An antibody Fv against an MmcQ/YjbR family DNA-binding protein

A tryptophan sat in a loop of our target, an MmcQ/YjbR family DNA-binding protein, within a site of aromatic and charged residues. Every structure and binding effect described here came from prediction, and none from a laboratory measurement.

The target: MITRSEIFDYAEKKFDAKPDYPFEKFPHYAVLRHSDDDRWFGLVMDVAKDKLGLDGEGTVEVIDIKCHPQKVDDLKSKPGFRPAYHMNKEHWLTVVLDGSVSKDELFALLDESYELTK

The starting Fv: VH: EVQLVQSGAEVKKPGASVKVSCKASGYDFTDYYMHWVRQAPGQGLEWIGGINPRYGYTKYRRKFQGRVTMTADTSTSTVYMELSSLRSEDTAVYYCTRMPPDSDDKDYGYWGQGTLVTVSS VL: DVQVTQSPSSLSASVGDRVTITCRSSQSIDEFPFFSSLSWYLHKPGKAPQLLIYGTDKRDSGVPDRFSGSGSGTDFTLTISSLQPEDFATYYCLQIYGTIQTFGQGTKVEIK

Modelled complex:
């Protein structure tokens, strides 16, 4: 299972991006931003499983990434993916960090998100 | 009931620093970001940044990065904004505020009375 | 950076006039629907800014019915249906786009 720490390490090495925590009501929500204009390319959240239509109690870690609308439509109902939580559902996609999406696939999606937000 | 009370006016020389306080009452101080907004003479409102009093997280507008420091003292329910290397264009009224409102919450829109900082050259 | 432009920069009006102020952002609030909003403030010299409208179209407590907000995406409007003497002030929109907070440059409403 990929962790938020691994995602943050990848983003720092590849994009010189560090997470920040700008939310008063959600202290664990973390934003990945472009260093030159503060635009978001990732949003890491701990989300109650029932908010994502997942079985079980408690929360799961997710990351929202920007994605081409056609790719959003293709992926949003597949294992490890959900319609974007709290973000525009046409252009963003929720990736559930439960092991169903490989590290390599997630980093490819994060790279695409970075390119689409610049 | 919610009150934000700021420290008094300051007169400073260029190159100095100023530290403005904002004492909050009437709510749980640690539940809300505190923001700072200024208005220079003849100019509009300008957001400077904000602080999460519970965790000390700060976010500053890029223009102020490196010159501004915000801190919170939960024991006195007070936020401080320090602006260093003052210039004449930093002359402004500085406000603390529980803003911005979001669409689901009416607990925003409270402002301090403002603190005039004058930087005389 | 997010740019927020108000129009007009100033206007002269009489008591009873209908006043419309627009606010346009370079970034749509639909990108971050949970984390974005548009608000309107009234500001008079020597006083703190006063919240009028939050969430695009919701009046703050105690704000008269003559104030209304509308809009979506990048384009927003504040309307004062019948201007009163106490409404002569400078009006600002504030966009929250994600966590970036940007005021418009202001619209000064002056008595004719």

Numbering ran sequentially along each chain. I will mark antibody residues VH or VL; all others belong to the target. The reference, meaning the best design so far, was initially this Fv.

We began with VH Y55L + VH Y57N + VL P33L, a mutant predicted to bind far less avidly than the reference. VH Leu55 lost the tyrosine's contact with Pro27, VH Asn57 traded packing on Tyr21 for a hydrogen bond to its backbone, and VL Leu33 kept Met87 but left His86. Any of these losses could have mattered.

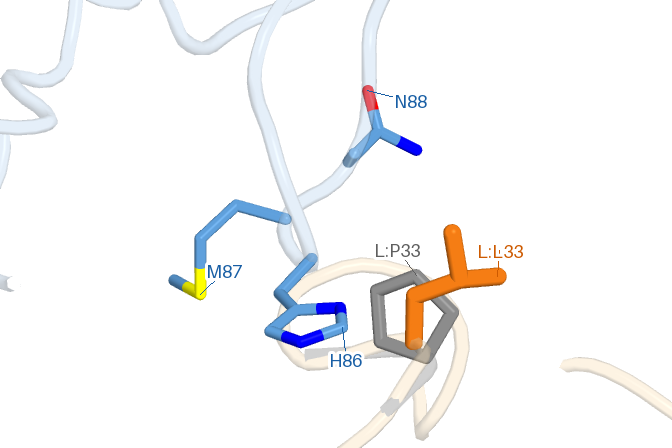
VL P33L beside His86, Met87 and Asn88, with the old side chain gray, the new one orange and target residues blue. In every panel, a dashed line is a polar contact in that particular model; the description keeps to bonds found in a majority of the models.

Next came VL F35I + VL T99R, expected to bind much more weakly. VL Phe35 had nestled among Phe23, Tyr29, Trp40, Leu43, His86 and Met87, while VL Thr99 had hydrogen-bonded to Arg33. The variant could not be placed reliably, so lost aromatic packing and repulsion between arginines remained conjectures.

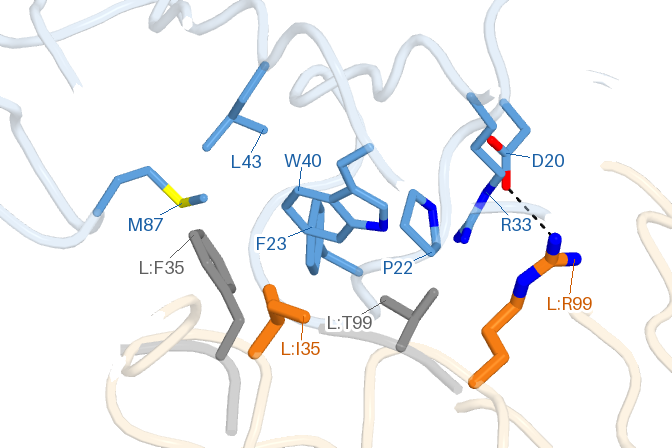
VL F35I + VL T99R, with Phe23, Arg33 and Trp40.

For VH Y57I alone, the predicted effect on affinity was severely detrimental. This CDR-H2 tyrosine had rested against Tyr21. Perhaps a branched side chain could not replace a flat ring, but no dependable structure emerged to tell us.

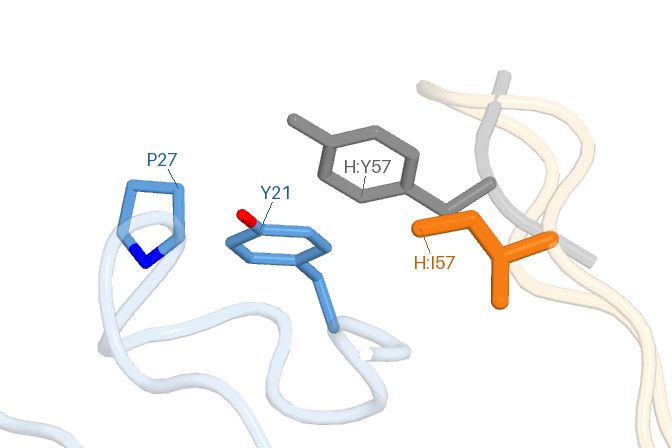
VH Y57I, with Tyr21 and Pro27.

Here's what VL F34L + VL I100T did: it sharply lowered computed affinity. VL Leu34 retained His86 but lost Phe26, and VL Thr100 only grazed Asp38, where isoleucine had packed. VL Phe35 also lost Tyr29, suggesting that smaller side chains loosened the surrounding fit.

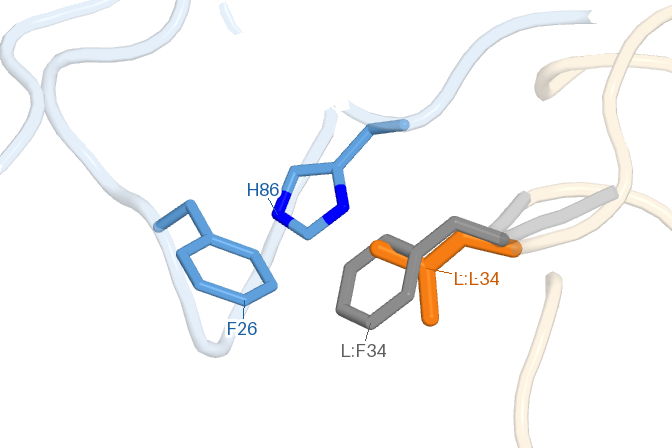
VL F34L, with Phe26 and His86.

The VL F32Y variant's affinity was estimated to be higher than the reference's. The ring stayed against Trp40 and Met87, gave up Trp92, and gained a hydrogen bond to the Trp40 backbone. The added hydroxyl presumably satisfied a polar group beside the hydrophobic patch. This became the reference.

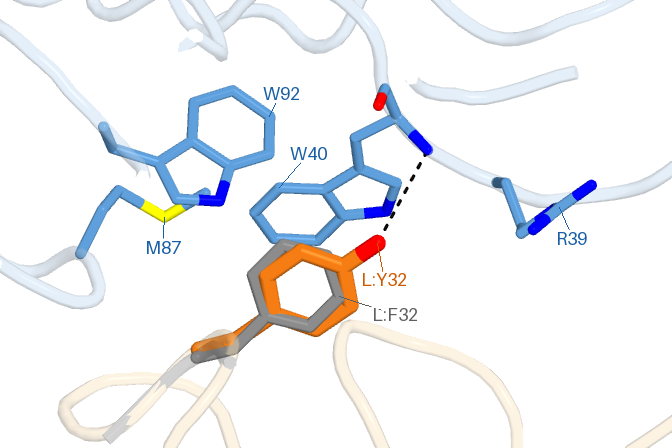
VL F32Y, with Trp40, Met87 and Trp92.

Computed against that design, VH N52L + VL P33E came out positive for binding. VH Leu52 packed against Glu24, where asparagine had made no steady contact. VL Glu33 kept the proline's contacts with His86 and Met87, dropped Asn88, and formed a salt bridge with Lys89. Either might have helped, and both were carried forward.

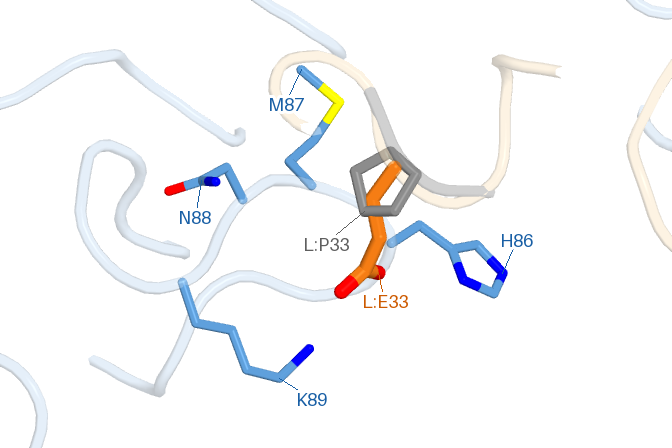
VL P33E, with His86, Met87 and Lys89.

The VL E31F + VL F35W + VL G98V mutant was predicted to bind far less avidly. VL Glu31 had made a salt bridge with Lys66 and hydrogen bonds with Asn88 and Trp92; phenylalanine merely brushed them. VL Trp35 still occupied the aromatic patch, while VL Val98 replaced the glycine's backbone hydrogen bonds to Arg33 and Trp40 with packing. Added bulk apparently could not repay the polar losses.

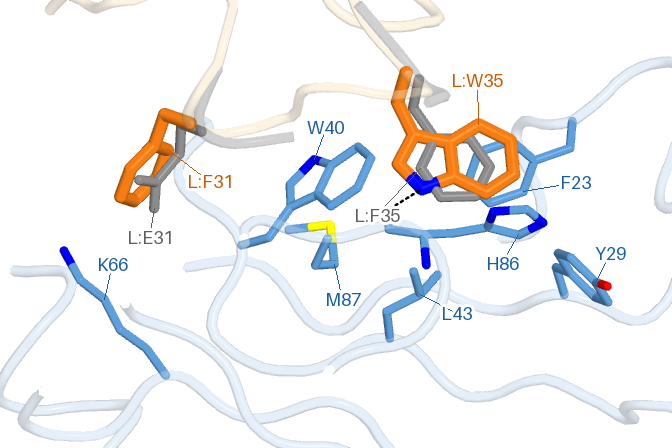
VL E31F + VL F35W, with Phe23, Trp40, Lys66 and His86.

With VL E31V alone, one would have expected much weaker binding. Valine lost the same bonds to Lys66, Asn88 and Trp92, and neighbouring VL Asp30 lost its backbone bond to Asn88. This isolated the glutamate, which seemed to anchor CDR-L1.

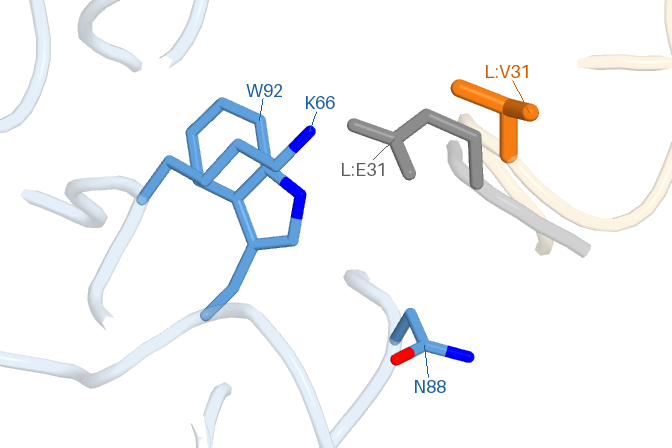
VL E31V, with Lys66, Asn88 and Trp92.

For VH S103Y, essentially no effect on affinity was expected. Unlike serine, the tyrosine reached Phe23, Lys25 and Phe26 and hydrogen-bonded to that loop's backbone. However, VH Tyr33 and VH Pro101 lost contacts with the same loop, possibly cancelling the gain. The reference kept its serine.

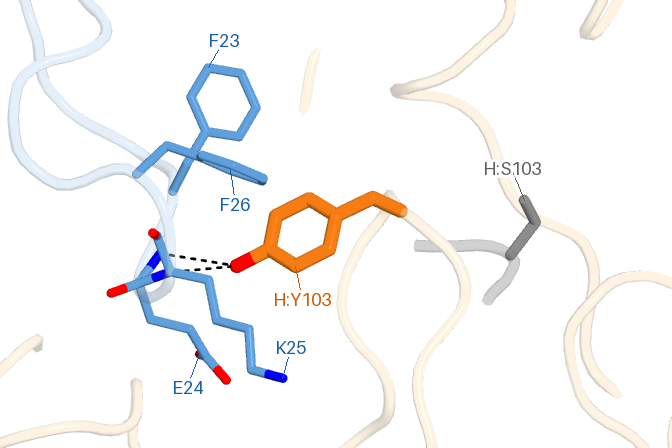
VH S103Y, with Phe23 through Phe26 and the old binder overlaid on the new pose.

Here's what VL E33T did: it lowered predicted affinity. Threonine hydrogen-bonded to the His86 backbone and touched Met87 and Asn88, but surrendered the Lys89 salt bridge. That suggested the glutamate's charge was worth more than the replacement contacts.

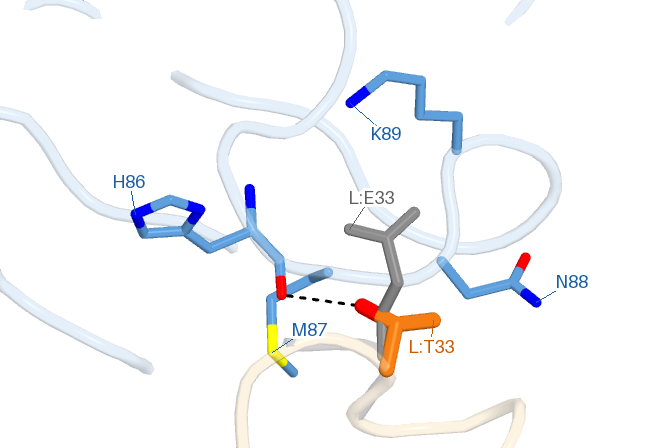
VL E33T, with His86, Met87, Asn88 and Lys89.

The VH Y32A variant's affinity was estimated to be close to the reference's. Tyrosine and alanine alike only skimmed Glu24, so the ring appeared dispensable here. The mutation was not retained.

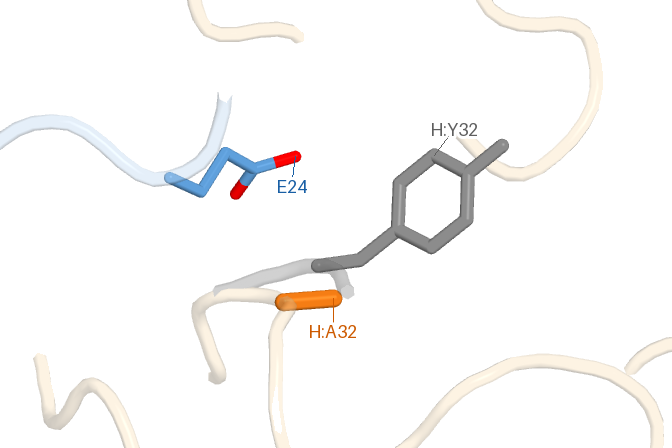
VH Y32A, with Glu24.

At the same position, VH Y32K was computed to be negative for binding. Lysine lay against Glu24 without forming a salt bridge, and VH Tyr33 and VH Pro101 lost contacts. Since alanine had also disturbed its neighbours, the contacts did not clearly explain the difference.

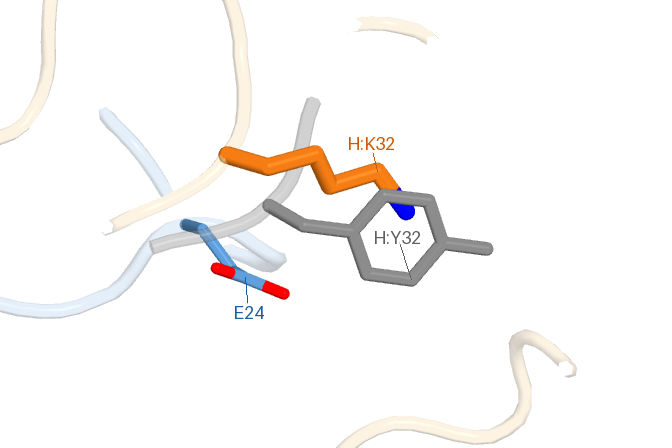
VH Y32K, with Glu24.

The VH P101L mutant was modelled as binding less avidly. Proline had packed against Glu24, whereas leucine scarcely reached it, and the bridge from VL Glu33 to Lys89 disappeared. Proline's rigidity may have held CDR-H3 in a useful shape.

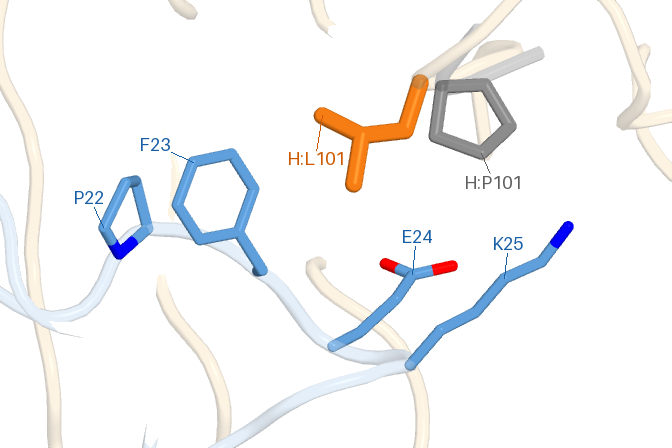
VH P101L, with Pro22 through Lys25.

VH Y55N + VH K106Y + VL T99D was expected to bind more tightly than the reference. VH Asn55 exchanged packing on Pro27 for a hydrogen bond to the Tyr21 backbone, while nearby VH Arg54 gained bonds to the backbone of Phe23 and Glu24. VL Asp99 gave up Phe23 and Trp40 but turned a hydrogen bond with Arg33 into a salt bridge. VH position 106 made no steady contact before or after. Better polar pairing was a plausible cause, though no mutation was isolated. All three entered the reference.

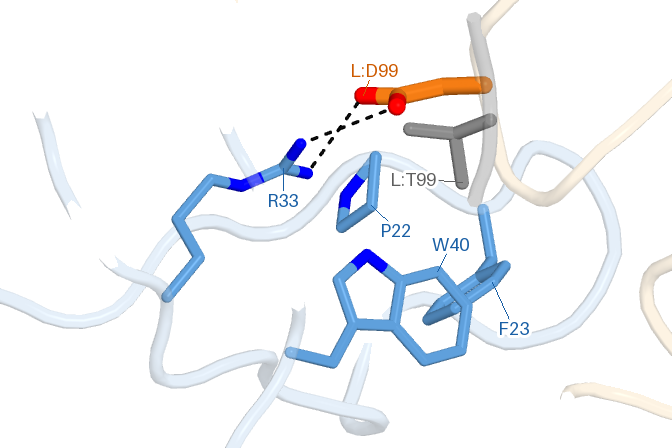
VL T99D, with Pro22, Phe23, Arg33 and Trp40.

For VL D30Y + VL E33V + VL F35I, the computed effect on affinity was strongly detrimental. VL Tyr30 preserved the backbone bond to Asn88, but VL Val33 lost the Lys89 bridge, and VL Ile35 retained only Phe23 and Trp40 from the phenylalanine's broad patch. Lost charge pairing and thinner packing probably both contributed.

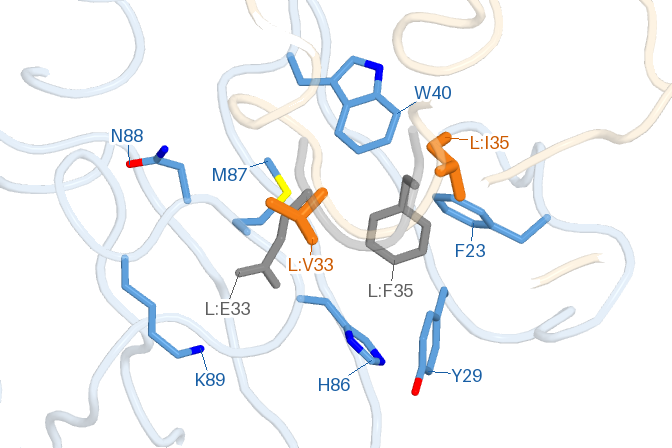
VL E33V + VL F35I, with Phe23, Trp40, His86 and Lys89.

The best design therefore carried VH N52L + Y55N + K106Y and VL F32Y + P33E + T99D. It was predicted to bind far better than the start, with a confidently modelled interface.

Its sequence: VH: EVQLVQSGAEVKKPGASVKVSCKASGYDFTDYYMHWVRQAPGQGLEWIGGILPRNGYTKYRRKFQGRVTMTADTSTSTVYMELSSLRSEDTAVYYCTRMPPDSDDYDYGYWGQGTLVTVSS VL: DVQVTQSPSSLSASVGDRVTITCRSSQSIDEYEFFSSLSWYLHKPGKAPQLLIYGTDKRDSGVPDRFSGSGSGTDFTLTISSLQPEDFATYYCLQIYGDIQTFGQGTKVEIK

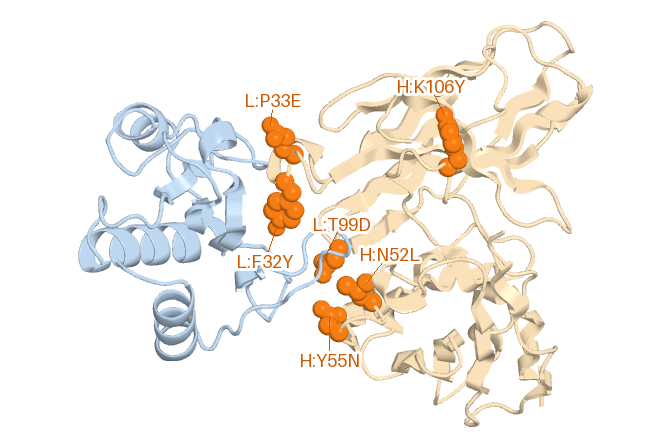
The final complex, with the target pale blue, the binder pale orange and mutated side chains as orange spheres.

So what did this target want? The predictions favoured a CDR-L1 combining acids and rings: glutamates at VL 31 and 33 facing Lys66 and Lys89, tyrosine at VL 32 reaching the Trp40 backbone, and apparently phenylalanines at VL 34 and 35 against the aromatic patch. They also favoured keeping VH Tyr57 and VH Pro101. With support only from combined mutations, they preferred VL Asp99 opposite Arg33, and VH Leu52 and VH Asn55 along the loop from Tyr21 to Glu24. They argued against neutralising those glutamates, replacing well-packed rings with aliphatic side chains, putting lysine at VH 32, or assuming that a new contact must raise predicted affinity.